Minibinder design against an anaerobic ribonucleoside-triphosphate reductase-activating protein

An aspartate, just after an isoleucine and a valine in a loop, is the most distinctive residue of this site on the anaerobic ribonucleoside-triphosphate reductase-activating protein from Bacillota. The binder is an 82-residue miniprotein. All structures and all shifts in binding here come from computation, not experiment.

Target sequence: MRLSGIIDESIVDGPGIRMTIFFQGCTHNCYKCHNPETHSFTGGKEYDLEYVDKKLADSPYLDGVTFSGGDPLDNPESALEIAKLVKEKYNLNLWIYTGYTFEEILEKSKNNKIYLDIFSLTDVLVDGPFVNNLRDLSLLYRGSTNQRIIDVKQSLKTNSIVTLNY

Starting binder: RKRFYLVDRLSNSVVVAIDEGGALEFFEQDGRLYVRQAGIIPTPFTRELAEELGLDDEEFEDLLDIIAENSPEAREVVAELR

The predicted pose of the binder on its target:
């Protein structure tokens, strides 16, 4: 699987101490994704699931795992494999950052079940592209004001968008 | 003038809050200082980026002081950025 990198411990990508996994690849017009200055984190490396498994095993202090980077949902097979590891083996809270909207992912799921499989393992989705003109340093767990912090399970249950406040 | 507060020292990073708002994560890698905001891939921290973030020269220096005081790994890179 292709990842841009792993940050072993972070407190900026969701509550508590989290491992952040940066996925390689993005189809969005993200200002920083196309900036050459960020390429040490945008140039992917081949990681296997065993490597991620070992890092999680060595990290009993984690409150959760966050998927970020390019867009995890542009490599849904890898995202699902790691999500299963996170939730089924380690029972950790899972946050996913995506440039898609929740509604767009539901639409994609009509033609590919994998997206609902991922959502079934996802606690929180932070949806919407980072928009530099809307950047706001005062936001917790979001980079720009257009993004939403969505309780995935509750939103699926109620068939409406349920957001979380921080 | 913005105020910066050390939020935490993690194993390879320093997290700094800006006023009572969100936090920025800083870490050194391969001779560069990186900064990140929630959900954003790490970006080299430079004076140009600091200006994009709305920091003036004094704020930039204050931030570098906190980073250098709390990350021995970043001291050389911080000195180069001053």
């Amino acid at each position: 699987m292709r990842l841009s990198g792993i940050i072993d411990e972070s407190i900026v990508d969701g509550p508590g101490i989290r491992m952040t996994i940066f996925f390689q690849g993005c189809t969005h017009n993200c200002y920083k994704c196309h900036n050459p200055e960020t390429h040490s984190f945008t140039g992917g490396k081949e990681y296997d699931l065993e490597y991620v498994d070992k890092k999680l095993a060595d990290s009993p202090y984690l409150d959760g795992v966050t998927f970020s980077g390019g867009d995890p949902l542009d490599n849904p097979e890898s995202a699902l494999e790691i999500a299963k590891l996170v939730k089924e083996k380690y029972n950790l809270n899972l946050w996913i950052y995506t440039g898609y909207t929740f509604e767009e992912i539901l639409e994609k799921s009509k033609n590919n079940k994998i997206y609902l499989d991922i959502f079934s393992l996802t606690d929180v989705l932070v949806d919407g592209p980072f928009v530099n003109n809307l950047r706001d340093l005062s936001l917790l767990y979001r980079g720009s004001t257009n993004q939403r912090i969505i309780d995935v399970k509750q939103s699926l249950k109620t068939n409406s968008i349920v957001t979380l406040n921080y | 003038r913005k105020r910066f507060y050390l939020v935490d020292r993690l194993s390879n990073s320093v997290v700094v809050a800006i006023d009572e708002g969100g936090a920025l994560e800083f870490f050194e890698q391969d001779g560069r200082l990186y900064v990140r905001q929630a959900g954003i891939i790490p970006t080299p921290f430079t004076r140009e980026l600091a200006e994009e973030l709305g920091l003036d020269d004094e704020e930039f220096e204050d931030l570098l002081d906190i980073i250098a005081e709390n990350s021995p790994e970043a001291r050389e890179v911080v000195a180069e950025l001053r």

That aspartate is the target's Asp13, which begins in a salt bridge with binder Arg36. The binder's loop from Gln37 to Pro44 runs across the site, while its strands meet target loops around Ile11 and Leu137. Each candidate changes the running best, initially the starting binder.

Candidate 1. I'd call valine in place of Ala23, with tyrosine in place of Gln37, neutral for predicted binding. Val23, on the binder's third strand, gains packing against target Val12 and Leu140. Tyr37 trades hydrogen bonds to target Arg135, Asp136 and Gly143 for one to His34 and contact with Leu137. The pose shifts, and gains and losses may cancel. Neither change is kept.

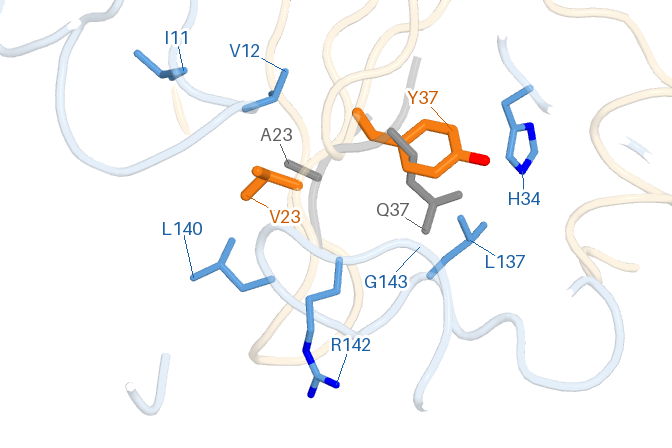
Tyrosine for Gln37 and valine for Ala23 near target Val12, His34, Leu137 and Leu140, with old side chains gray, new ones orange and target residues blue. In every panel, a dashed line is a polar contact in that particular model; the discussion ignores those that don't recur across predictions.

Candidate 2. With glutamine in place of Ile41 and asparagine in place of Thr43, predicted binding is on par with the running best. Gln41 still lies against target Phe22, exchanging the target's Phe41 for Gly69, so this loop position seems to tolerate a polar group. Residue 43 stays peripheral. The pair is not carried forward.

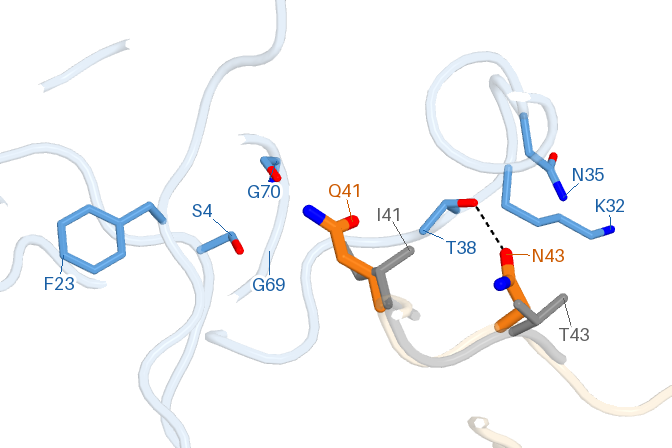
Glutamine for Ile41 and asparagine for Thr43, near target Lys32, Thr38 and Gly69.

Candidate 3. The variant with histidine in place of Gly39 is a weaker predicted binder than the running best. The backbone at this loop position still bonds to target Asp13 and Ser68, and the ring adds contacts with His34, Ser68 and Tyr97. But the pose shifts, and binder Leu10 and Ser11 lose target Glu9. Making room for the ring probably costs more than it returns, so glycine stays.

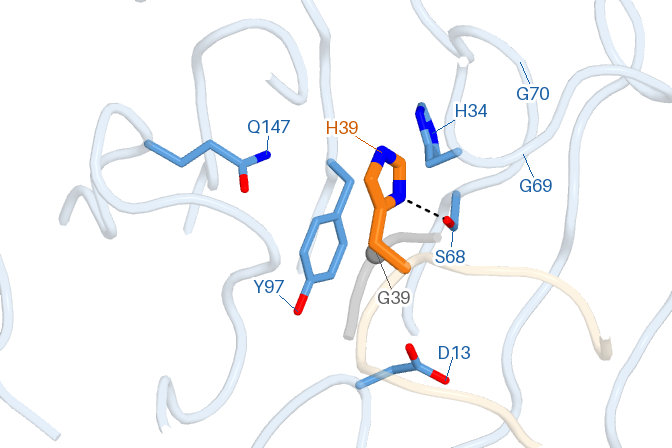
Histidine for Gly39, among target Asp13, His34, Ser68 and Tyr97.

Candidate 4. For predicted binding, methionine in place of Tyr34 with serine in place of Arg36 is very harmful. No reliable pose emerges. On the fourth strand, Tyr34 only grazes the target, whereas Arg36 lies against target Ile7 and Phe22 and bonds to Ser10 and Asp13. Losing that reach and charge is the likelier cause, though it is not tested alone.

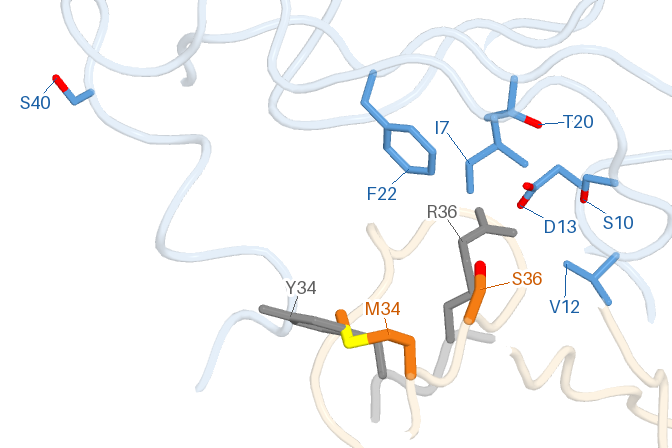
Serine for Arg36 and methionine for Tyr34, with target Ile7, Ser10, Asp13 and Phe22.

Candidate 5. With tryptophan in place of Glu25, modelled binding is weaker than for the running best. This third-strand glutamate hydrogen-bonds to target Ser10 but sits near the like charge of Asp13. Tryptophan removes the charge and covers target Ile7 and Val12, yet loses that bond, while binder Ser11 and Gly22 each lose a backbone bond. The ring may be too bulky here.

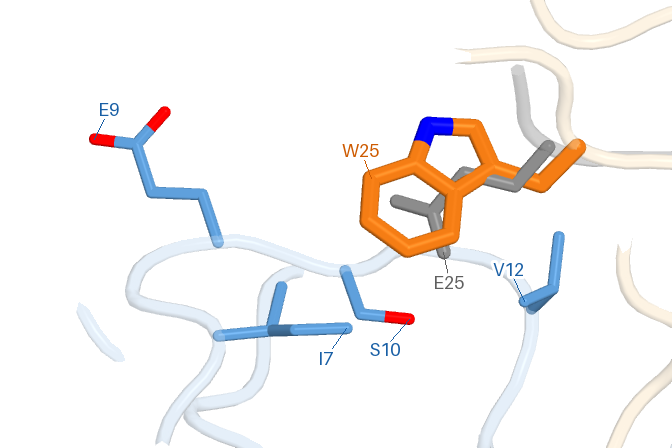
Tryptophan for Glu25, beside target Ile7, Ser10 and Val12.

Candidate 6. Predicted binding after histidine in place of Ser13 and phenylalanine in place of Glu25 is reduced, tentatively, as the complex cannot be placed with confidence. Ser13, on the second strand, has little contact to lose. Phenylalanine cannot make the glutamate's bond to target Ser10, echoing the tryptophan result, but either change could be responsible.

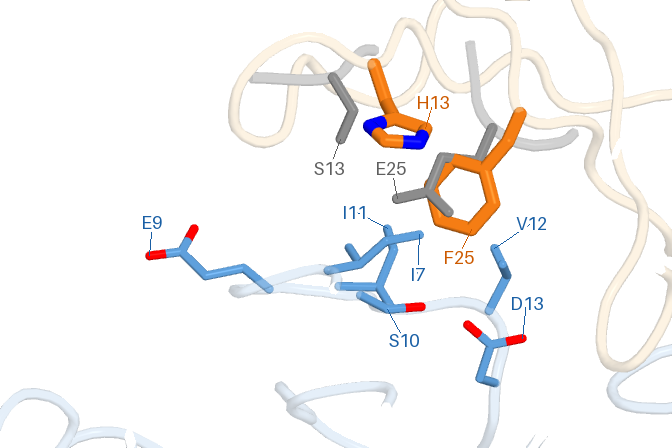
Phenylalanine for Glu25 and histidine for Ser13, with target Glu9, Ser10, Val12 and Asp13.

Candidate 7. I'd call alanine in place of Pro44 a loser for predicted binding. Proline rests against target Glu37, which alanine hardly reaches. Bonds from binder Ser11, Gly22 and Gln37 also disappear, suggesting that the rigid ring helps set the loop's shape and the binder's seating.

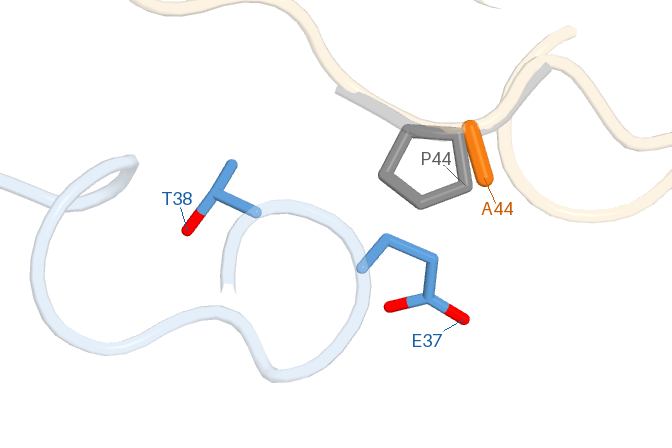
Alanine for Pro44, next to target Glu37 and Thr38.

Candidate 8. With aspartate in place of Gln29 and alanine in place of Pro42, computed binding is far worse than that of the running best. There is no dependable pose to inspect. Gln29 is marginal to the interface, while Pro42 lies against target Phe22 and Phe41. Lost ring packing and a looser loop are plausible causes, but the new charge may contribute.

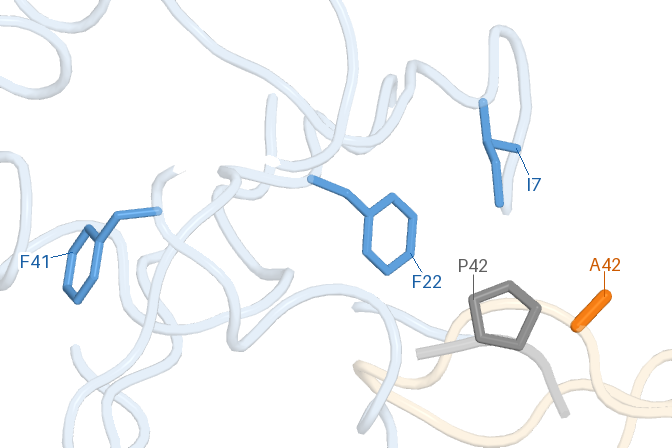
Alanine for Pro42, with target Ile7, Phe22 and Phe41.

Candidate 9. The variant with glutamine in place of Ile40 is a stronger predicted binder than the running best. Both side chains reach from the loop to target Phe130. Elsewhere, binder Val15 gains target Val12, and binder Gln37 settles against target Gly143. An amide may suit these partly polar surroundings, though the contacts explain little. This becomes the running best.

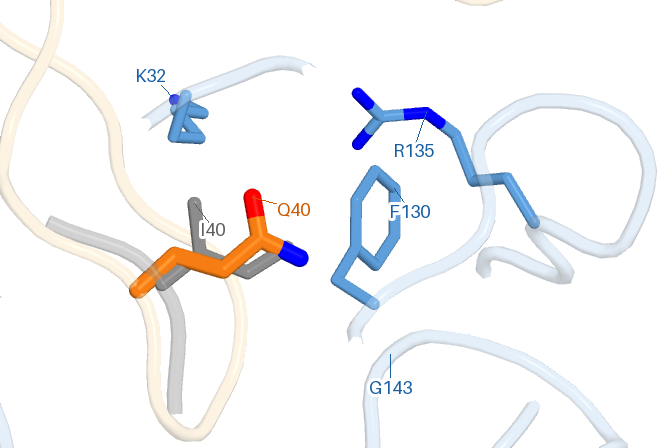
Glutamine for Ile40, near target Phe130, Arg135 and Gly143.

Candidate 10. Histidine in place of Val7, with glutamine in place of Glu25, is beneficial for predicted binding. On the first strand, His7 packs against target Ile11, which valine only brushes. Gln25 keeps contact with target Val12, bonds to the Glu9 backbone and carries no charge to repel Asp13. Binder Ile41 gains a backbone bond to target Asn35, while binder Gln40 leaves Phe130 for His34. Credit cannot be divided, and both changes are carried forward.

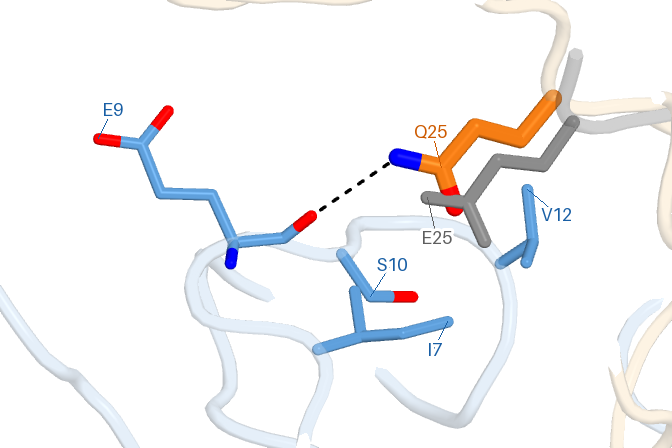
Glutamine for Glu25, beside target Glu9, Ser10 and Val12.

Candidate 11. With glutamate in place of Gly22 and tryptophan in place of Arg36, predicted binding is much weaker than for the running best. Tryptophan covers target Ile7, Ser10, Val12 and Phe22 but forfeits the Asp13 salt bridge. Residue 22, on the third strand, moves its backbone bond from target Ser138 to Leu137. The pose shifts and binder Gly39 loses its bonds to target Asp13 and Ser68. Added packing seems a poor substitute for these polar anchors.

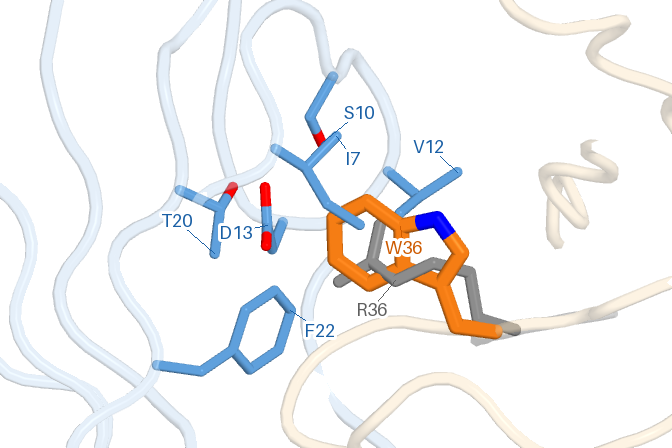
Tryptophan for Arg36, among target Ile7, Val12, Asp13 and Phe22.

Candidate 12. Predicted binding after threonine in place of Gly22 is sharply reduced, with the caveat that no trustworthy pose is found. Glycine pairs backbone to backbone with target Ser138. This lone change suggests that the close approach leaves little room for a side chain, or needs a backbone shape that glycine adopts easily.

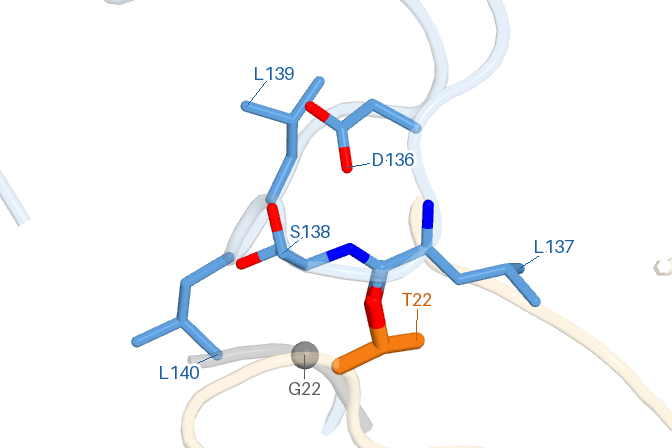
Threonine for Gly22, with the target loop from Asp136 to Leu140.

Candidate 13. I'd call leucine in place of Gln25, with glutamate in place of Gln40, a heavy loser for predicted binding. Leucine still touches target Val12 but cannot bond to the Glu9 backbone. Glu40 keeps contact with target His34 while bringing negative charge to a site that already holds acidic residues. Either could account for the drop.

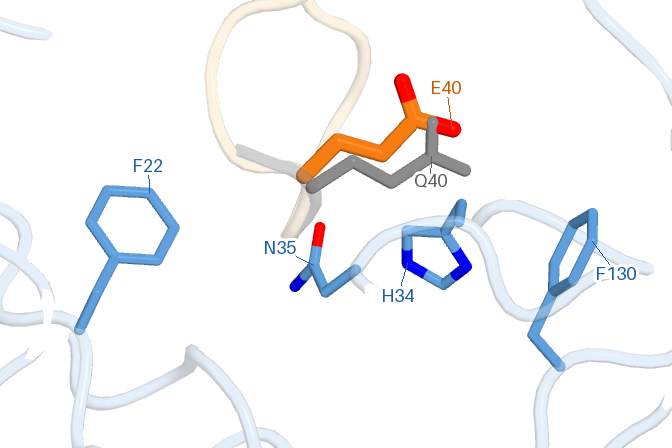
Glutamate for Gln40, near target His34, Asn35 and Phe130.

Candidate 14. With arginine in place of Leu10 and valine in place of Pro42, modelled binding is far worse than that of the running best. On the first strand, arginine swaps packing against target Glu9 and Ser10 for a bond to the Glu9 backbone. Residue 42 moves from target Ile7 to Asn35 and Thr38. The binder shifts and its Ser11 lets go of Glu9, so the original pair may help hold the pose.

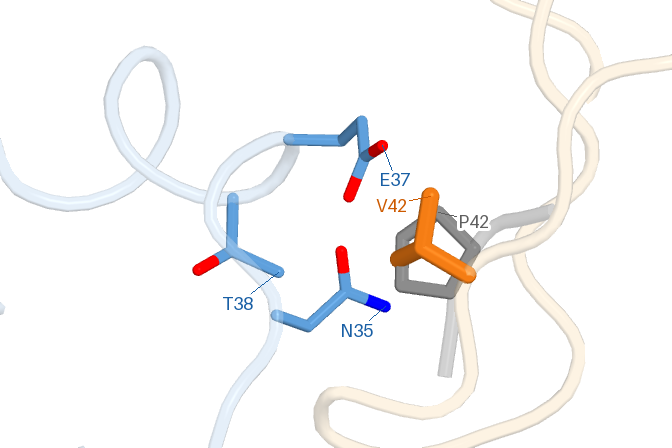
Valine for Pro42 near target Asn35, Glu37 and Thr38, with the old binder laid onto the new pose.

Candidate 15. The variant with tyrosine in place of Ser11 and isoleucine in place of Glu52 is a much weaker predicted binder than the running best. The loop serine holds target Glu9 through both backbone and side chain, and tyrosine loses both bonds. Helical residue 52 keeps its backbone bond to target Arg135, though its complementary charge is gone. The contacts point toward Ser11 without isolating it.

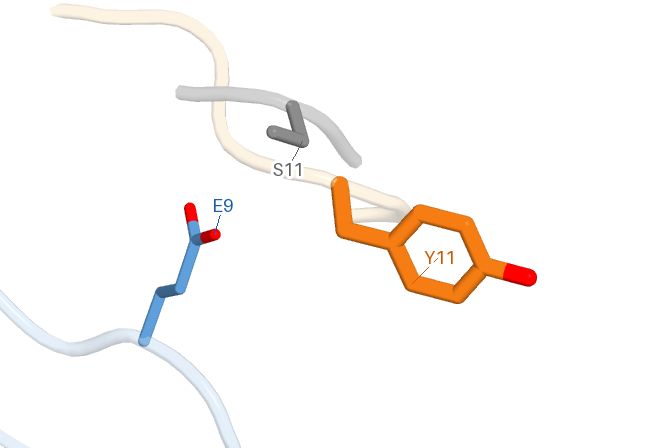
Tyrosine for Ser11, next to target Glu9.

Candidate 16. For predicted binding, leucine in place of Gly22 with tyrosine in place of Leu53 is very harmful. Tyr53, in the helix, retains leucine's contacts with target Arg135 and Leu137. Leu22 loses the backbone pairing with target Ser138, and binder Gln37 loses its bond to target Asp136. As with threonine, a side chain at 22 probably hinders close approach.

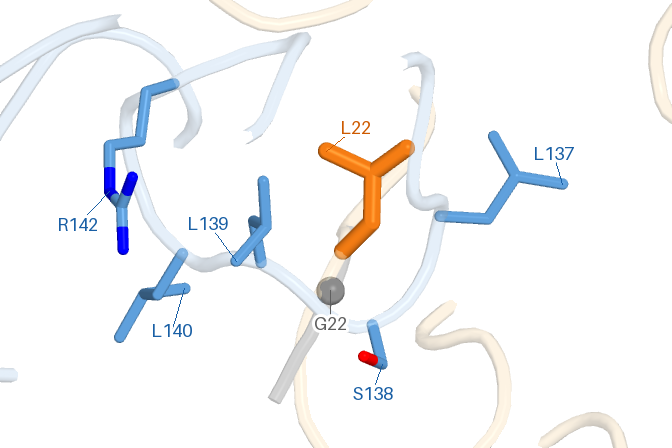
Leucine for Gly22, beside target Leu137, Ser138 and Leu139.

Candidate 17. With histidine in place of Lys2 and methionine in place of Ile41, predicted binding is stronger than for the running best. His2 only skims target Leu137 and Ser138. Met41 keeps target Phe22 and the backbone bond to Asn35, and reaches Ser4 while leaving Glu37 and Thr38. Its flexible, unbranched chain may fit better, though His2 could share the credit. Both changes are kept.

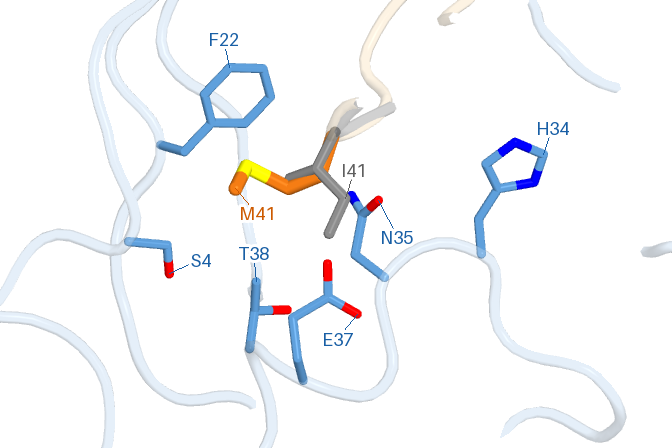
Methionine for Ile41, among target Ser4, Phe22 and Asn35.

Candidate 17 is the overall best, carrying His2, His7, Gln25, Gln40 and Met41. Its modelled interface is confident, and it is predicted to bind far better than the starting binder.

Final binder: RHRFYLHDRLSNSVVVAIDEGGALQFFEQDGRLYVRQAGQMPTPFTRELAEELGLDDEEFEDLLDIIAENSPEAREVVAELR

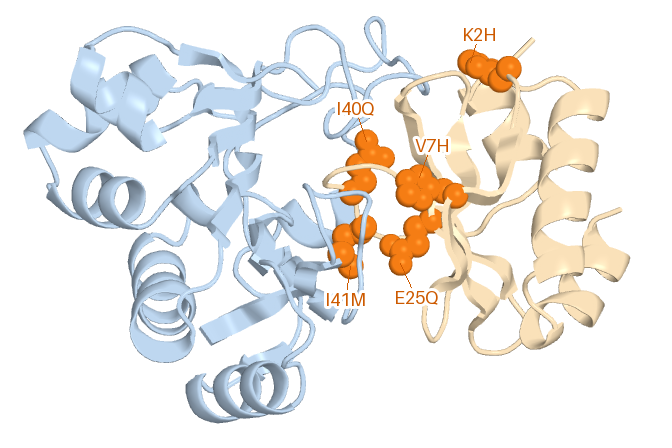
The final complex, with the target pale blue, the binder pale orange and side chains that differ from the start as orange spheres.

The predictions favor a binder that meets target Asp13 with arginine at 36 and the backbone of glycine at 39, pairs glycine at 22 with target Ser138, and holds target Glu9 with serine at 11. Neutral amides are favored at binder positions 25 and 40. Packing comes from binder His7, Leu10 and Val15 on target Ile11, binder Met41 on target Phe22, and binder Ile18, Leu53 and Leu55 on target Leu137. The prolines at 42 and 44 are best retained.

The clearest things to avoid, by these predictions, are side chains at 22, bulk at 39, a large aromatic ring at 25 and alanine at 44. Paired changes also argue against removing Arg36 or Ser11 and against an acid at 40. Extra contacts are not expected to help when they displace the hydrogen bonds that seat the binder.